Mutating a minibinder against a bacterial ABC transporter ATP-binding protein

The target, a bacterial ABC transporter ATP-binding protein: MEALAAARREAARFAKRVRGGLRRHARPSPSSQAAPPTAGAPLLSLSGVGKRYAVGPVQTQVLKGVDLDVKAGDLLSIMGESGSGKSTLLNIMGLLDRPTEGAMRVAGRDVSAMNDDELSDTRNLSIGFVFQAFRLLPRMTASENVALPLTYRGIDRMQALERAQAMLKKVAMGERVDHRPDQLSGGQQQRVAIARALVTSPALLLADEPTGALDPNTGREIMQLFHELNAVEGIAVVIITHDREVARQCVHNAELVEGRITRTAAPTAVAPASTEADQQAAG

The starting binder: MTLEEEKKDFLKDMKEDKEGMREHFKNFEKLFEKAMKNSKTPEEKREVFEERREYYEEMRELRREMKEFKEEFMSSIDRELRRERRR

Here is the predicted structure of the unmutated complex.
Amino acid sequence: MEALAAARREAARFAKRVRGGLRRHARPSPSSQAAPPTAGAPLLSLSGVGKRYAVGPVQTQVLKGVDLDVKAGDLLSIMGESGSGKSTLLNIMGLLDRPTEGAMRVAGRDVSAMNDDELSDTRNLSIGFVFQAFRLLPRMTASENVALPLTYRGIDRMQALERAQAMLKKVAMGERVDHRPDQLSGGQQQRVAIARALVTSPALLLADEPTGALDPNTGREIMQLFHELNAVEGIAVVIITHDREVARQCVHNAELVEGRITRTAAPTAVAPASTEADQQAAG
Amino acid sequence: MTLEEEKKDFLKDMKEDKEGMREHFKNFEKLFEKAMKNSKTPEEKREVFEERREYYEEMRELRREMKEFKEEFMSSIDRELRRERRR
Repeated sequence: MEALAAARREAARFAKRVRGGLRRHARPSPSSQAAPPTAGAPLLSLSGVGKRYAVGPVQTQVLKGVDLDVKAGDLLSIMGESGSGKSTLLNIMGLLDRPTEGAMRVAGRDVSAMNDDELSDTRNLSIGFVFQAFRLLPRMTASENVALPLTYRGIDRMQALERAQAMLKKVAMGERVDHRPDQLSGGQQQRVAIARALVTSPALLLADEPTGALDPNTGREIMQLFHELNAVEGIAVVIITHDREVARQCVHNAELVEGRITRTAAPTAVAPASTEADQQAAG
Repeated sequence: MTLEEEKKDFLKDMKEDKEGMREHFKNFEKLFEKAMKNSKTPEEKREVFEERREYYEEMRELRREMKEFKEEFMSSIDRELRRERRR
């Protein structure tokens, strides 16, 4: 505890130096820039979002009026059990599907006003995906898997591979750029998948059970990588999970129950409820 | 110093600051793991998690300030550079 508190104080001194350095670069500074920065439009905003699936005469409502904002730089967990609507919510947030009801905005733009090409372009530029099953192409190397989103945009193959290799270095995979998925551990495959999600420089990562197929130690390493990306690079991260330990590590938490979302309490909600032992100091 | 030199100097400083943030983050995470291993009670673990959460919120705020400053700086200096080229 003492060493950790000291590290926080050192980080505060570092932050003070960074802020001072920014002032050195101030351009005609004055009062027009003194207005406190308010959080701009949310990166992603869902207002009353509903989703129905109709197969013949049967209609199933999976999402039932979801309200959710994701701001730039957020680190958010969404907890949900099987059957809660997690997959449907993920697809809508990822611009892979449209809501049936309600409104959704991405960087202030209403999704209902986008045609399919605009929606696809927005998805490819704004959102990186990370999946429990990794979804790497087994016949491609790590570099080739990471380069795919750039190649699909028409970027020159050599340039795409160069950028992919740079991203692999950022996720500690620089020495395995030529490995194929069957030569990589699950954690290494997930680092490649994260690099692929990042190669387009998205503002948002959507991670679906990103540690669910990993052993606890490896899962912790992947969570540390998400935390670094969020804290240092400022990428918004939304982790959809059923694991309370993963949710505890996030700054904001929400819970999806039977198609409805609620914001939950701070991560300490999982701590033992028996704090009464401290309050019952001997009578 | 020219506008182009000023822009280059700013971007260099931003890069160095981001690298410093990464180093501080790595050091903090090592100490967090050590503190978790040394924690024996649920209450001790809870305190360690709270220190980590507060650290992340502080770093997120710094990152937001850096991003907003960069956006304002780049908007201003790019506008001046375009004006300079039209002369």

The binder's two helices lay across the target's N-terminal helix, the loop following it, and a second helical patch around target residues 224 to 233. Each mutant was compared with the template, the best design up to that point. All structures and effects on binding were computed, and none was measured.

The first mutant combined F10I and R46L, and modelled binding moved downward. Ile10, in the binder's first helix, still lay against target His25, while Leu46, in the second, lost arginine's faint contact with the target's tail. Binder Asp9 and Asp13 also lost their salt bridges to target Arg24. Neither mutation could be blamed alone.

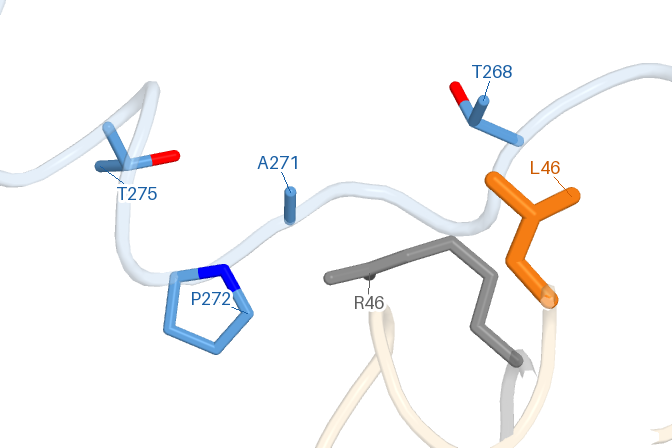
R46L with target Thr268, Ala271, Pro272 and Thr275; close-ups show the old side chain gray, the new one orange and target residues blue. Here and below, any dashes link polar atoms that lie close in one sampled model; a bond that most other predictions lack is treated as absent in the text.

The predicted effect of E33F was negative. In the first helix, Glu33 had hydrogen-bonded to target Gln224, whereas phenylalanine rested against target Arg220. Binder Phe25 also lost contact with target Val232. A ring may have been a poor substitute for a hydrogen-bond acceptor here.

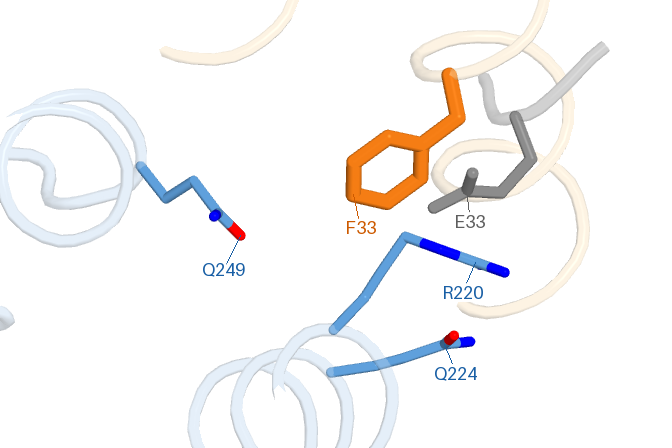
E33F with target Arg220, Gln224 and Gln249.

F10T together with M59Y was expected to weaken binding. Thr10 added a hydrogen bond to target His25, and Tyr59, in the second helix, settled against target Ala231 and Val232, where methionine had only brushed Ala231. However, both salt bridges to target Arg24 disappeared again, and binder Phe73 left target His25. Those losses may have outweighed the gains.

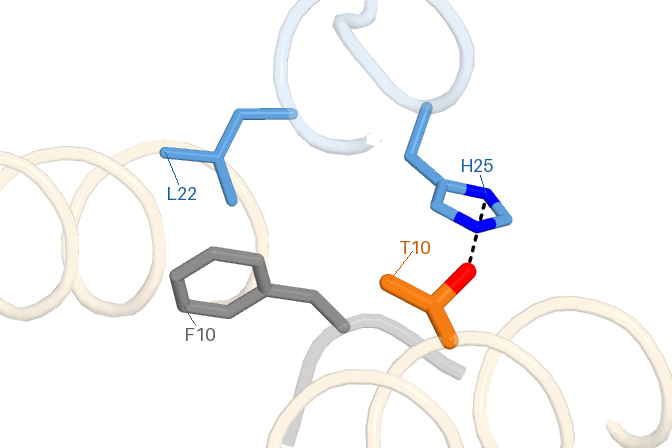
F10T with target Leu22 and His25.

After S76Q, modelled binding moved neither up nor down. Late in the second helix, serine's hydrogen bond to target Arg27 gave way to one from glutamine to target Ser29, apparently an even exchange.

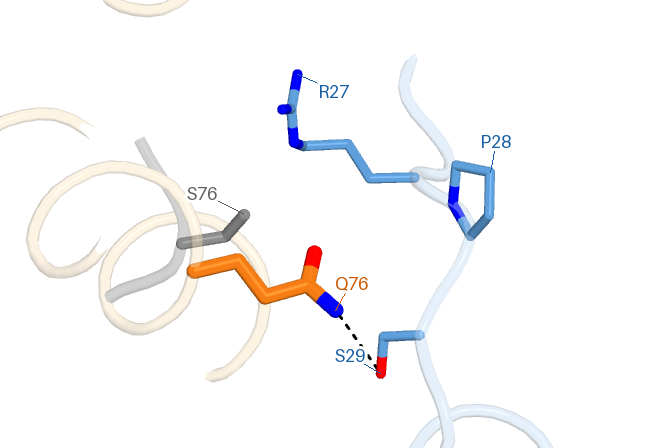
S76Q with target Arg27, Pro28 and Ser29.

The predicted effect of R63N was positive, and this mutant became the template. From the second helix, Arg63 had hydrogen-bonded to the backbone of target Val232 and Glu233; asparagine only grazed that stretch. Binder Lys18 traded its salt bridge with target Glu233 for a hydrogen bond to the Val232 backbone. Perhaps the shorter side chain made room for it, although the lost contacts would hardly have suggested a gain.

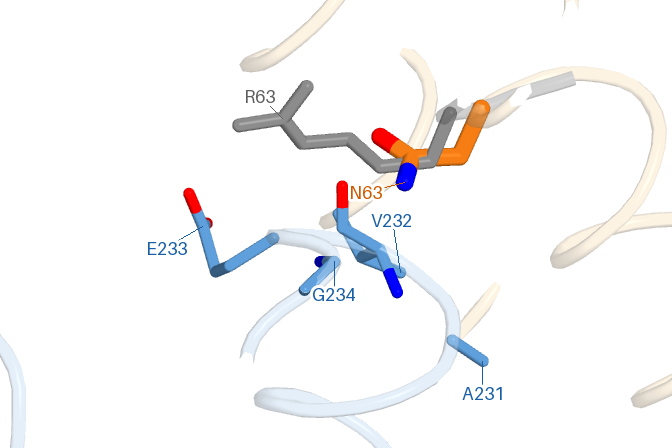
R63N with target Ala231, Val232, Glu233 and Gly234.

R53Y was expected to make binding weaker. In the new template, Arg53 of the second helix had no lasting target contact, and tyrosine merely skimmed target Val251. The contacts did not explain the decline.

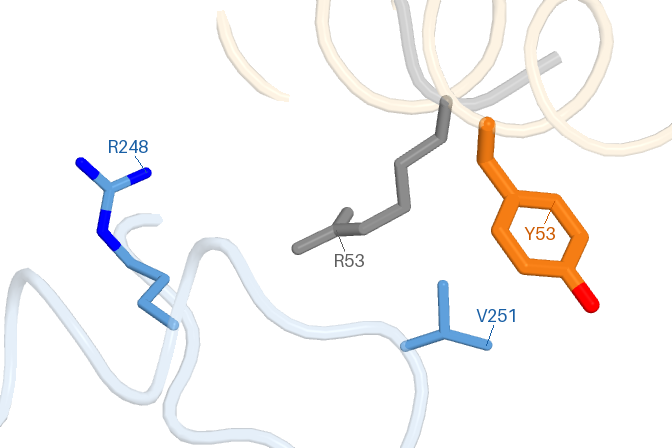
R53Y with target Arg248 and Val251.

With F10L and R53A, modelled binding stayed about level. Leu10 kept the contact with target His25, and Ala53, like arginine, held nothing steadily. Binder Met59 gained contact with target Ala231. Unless the mutations offset each other, neither the ring at 10 nor the charge at 53 was essential.

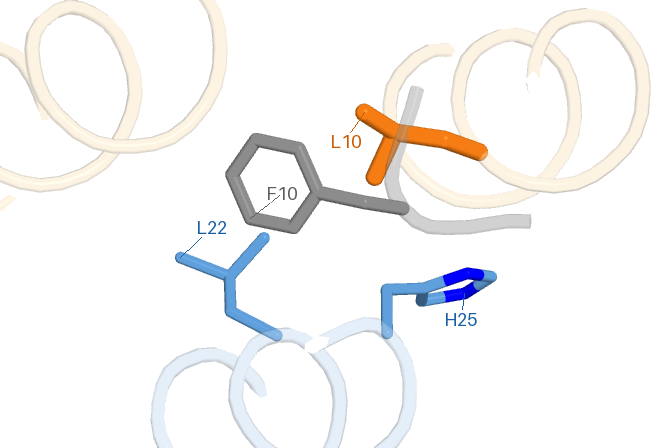
F10L with target Leu22 and His25.

The predicted effect of M14G was neutral. Met14, in the first helix, had only glanced off target Leu22, so glycine gave up little. Binder Asn63 gained a hydrogen bond to the backbone of target Val232, without evident benefit overall.

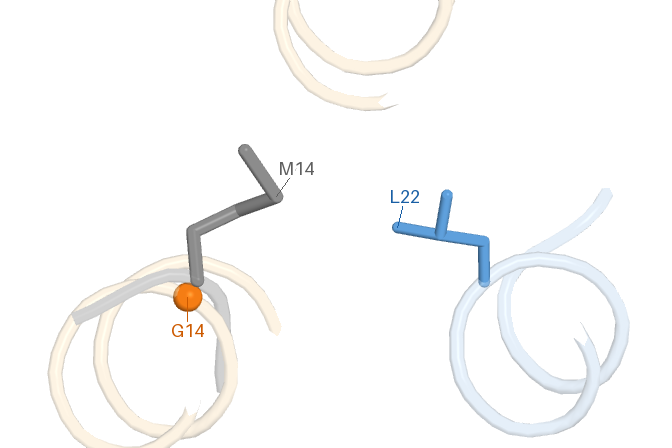
M14G with target Leu22.

H24W paired with E71H was expected to weaken binding. In the first helix, tryptophan kept histidine's contacts with target Glu10 and Phe14 and added Ala11, while binder Leu31 lost target Ala3. Position 71, in the second helix, had no stable contact either way. The larger ring might have shifted the fit, but its effect was not isolated.

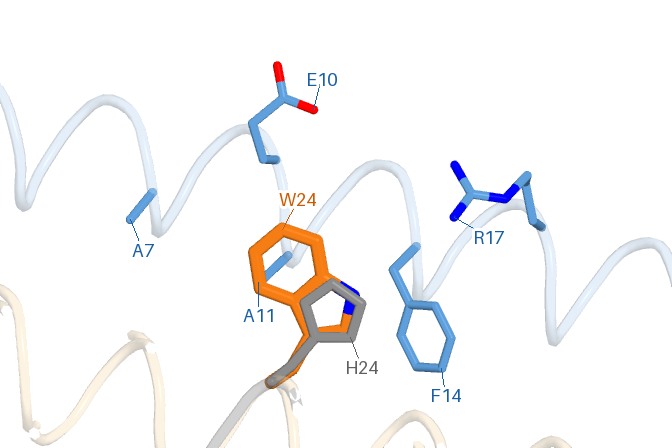
H24W with target Ala7, Glu10, Ala11, Phe14 and Arg17.

Modelled binding fell after R22A. Arg22, in the first helix, had formed a salt bridge with target Glu233, despite sitting near the like charge of target Lys170. Alanine lost the bridge and scarcely reached target Glu228 and Val232, suggesting that something arginine supplied outweighed any repulsion.

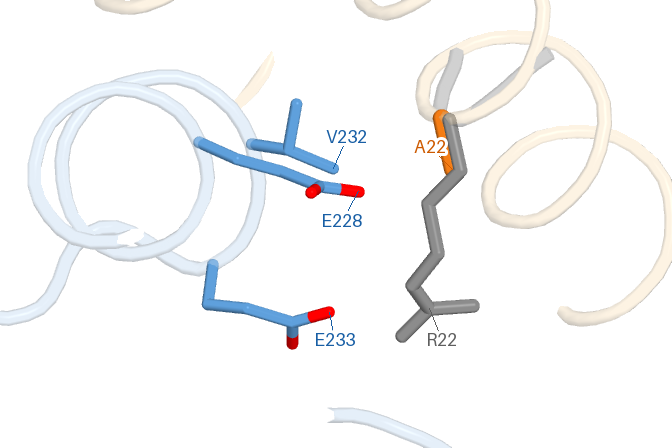
R22A with target Glu228, Val232 and Glu233.

The predicted effect of Y56H was positive, making this the next template. Both rings lay against target His227 from the second helix, and binder Glu33 regained its hydrogen bond to target Gln224. The smaller ring may have let this region seat more comfortably.

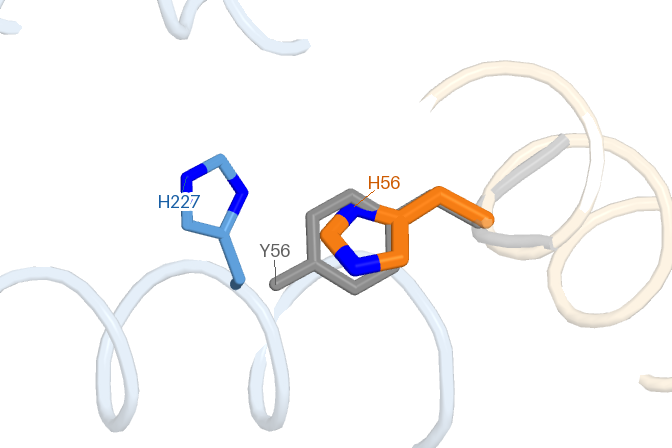
Y56H with target His227.

V48F with L62V, both in the second helix, was expected to make binding weaker. Phe48 added target Leu4 to valine's contact with Met1. Leu62 had spanned target Phe14, Ala15, Val18 and Arg19, but Val62 reached only Ala15 and Val18. Reduced coverage of this largely hydrophobic face was a plausible cause, though neither mutation was tried alone.

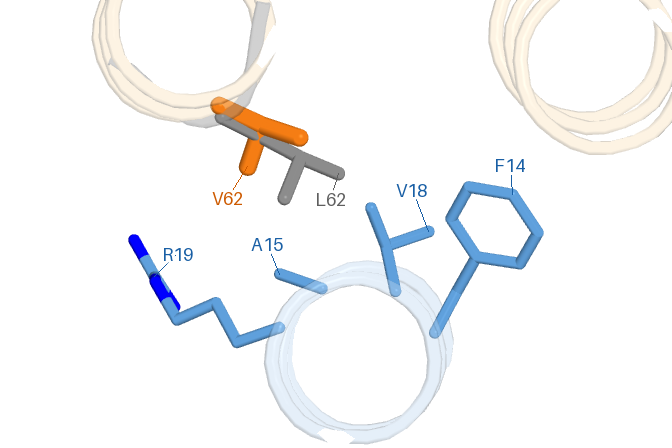
L62V with target Phe14, Ala15, Val18 and Arg19.

After R22K, modelled binding moved downward. Lysine kept the salt bridge to target Glu233 and avoided the close approach to target Lys170, so the contacts offered no explanation. Taken with R22A, this suggested that arginine's reach or its broad guanidinium group mattered beyond charge alone.

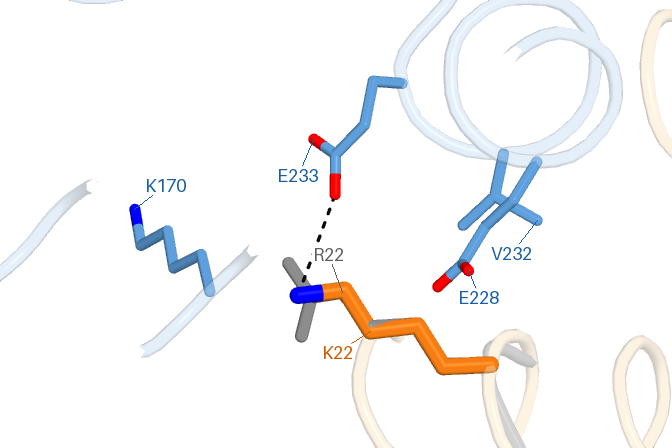
R22K with target Lys170, Glu228, Val232 and Glu233.

The joint predicted effect of K26R and F28M, both in the first helix, was positive, and both entered the template. Lys26 had hardly met target Glu228; arginine lay against it, formed a salt bridge and hydrogen-bonded to the backbone of target Lys170. Met28 touched target Ala7 in place of phenylalanine's Leu4 and Arg8, while binder Phe32 and Glu47 took up Leu4. Some contacts lapsed, including binder Glu33's bond to target Gln224. The new polar links were an appealing explanation, but credit belonged to the pair.

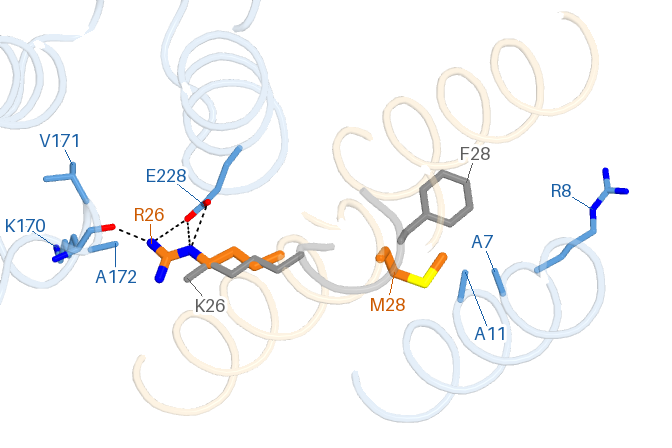
F28M and K26R with target Ala7, Arg8, Ala11, Lys170, Val171, Ala172 and Glu228.

E51A with S76Q was expected to make binding neither stronger nor weaker. In the second helix, Ala51 gave up glutamate's salt bridge to target Arg8 and most of its contact with Leu4, while Gln76 again bonded to target Ser29 instead of Arg27. Since S76Q alone had seemed neutral, the Glu51 bridge was probably dispensable, perhaps because binder Glu54 also paired with Arg8.

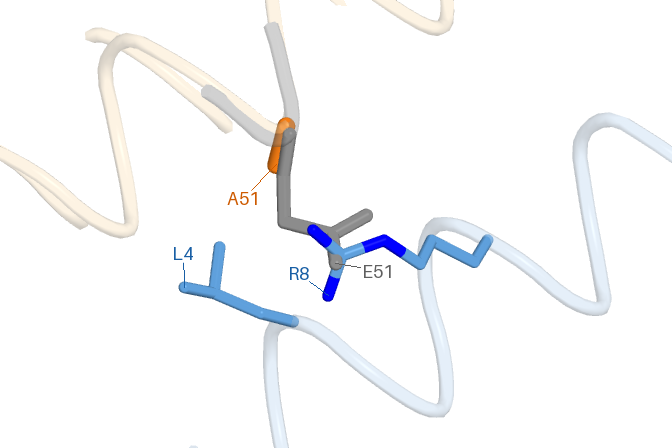
E51A with target Leu4 and Arg8.

The best design carried R63N, Y56H, K26R and F28M. It was predicted to bind far better than the start, with a confidently modelled interface.

Its sequence: MTLEEEKKDFLKDMKEDKEGMREHFRNMEKLFEKAMKNSKTPEEKREVFEERREYHEEMRELNREMKEFKEEFMSSIDRELRRERRR

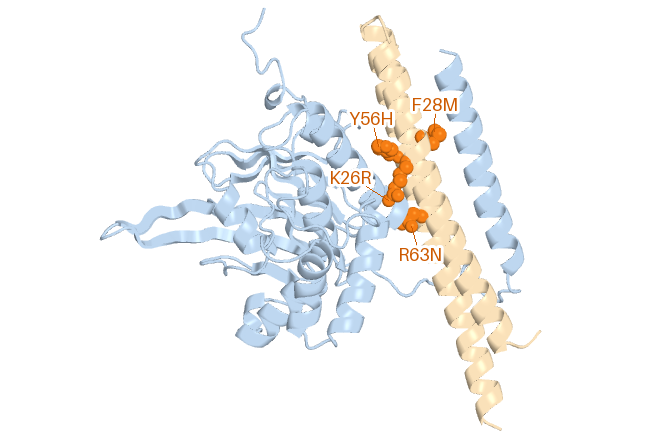
The final complex, with the target pale blue, the binder pale orange and side chains that differ from the start as orange spheres.

The predictions favored a binder that covered the target's N-terminal helix and following loop with hydrophobic side chains. Binder Met21, Leu62, Met66, Phe69 and Phe73 did this from target Phe14 to Arg27, and Phe25 covered the second patch, though of these only Leu62 was mutated. Around that patch, the preferred residues were arginine at binder position 22, facing target Glu233, histidine at 56, against target His227, and the shorter asparagine at 63. Arginine at 26, facing target Glu228, was favored together with methionine at 28. Binder positions 14, 51 and 76 appeared tolerant, and leucine seemed acceptable at 10.

The predictions argued against replacing Arg22, even with lysine, and against phenylalanine at 33 or tyrosine at 53. Less certainly, because they came in pairs, they discouraged isoleucine or threonine at 10, valine at 62 and larger aromatics at 24, 48 and 59.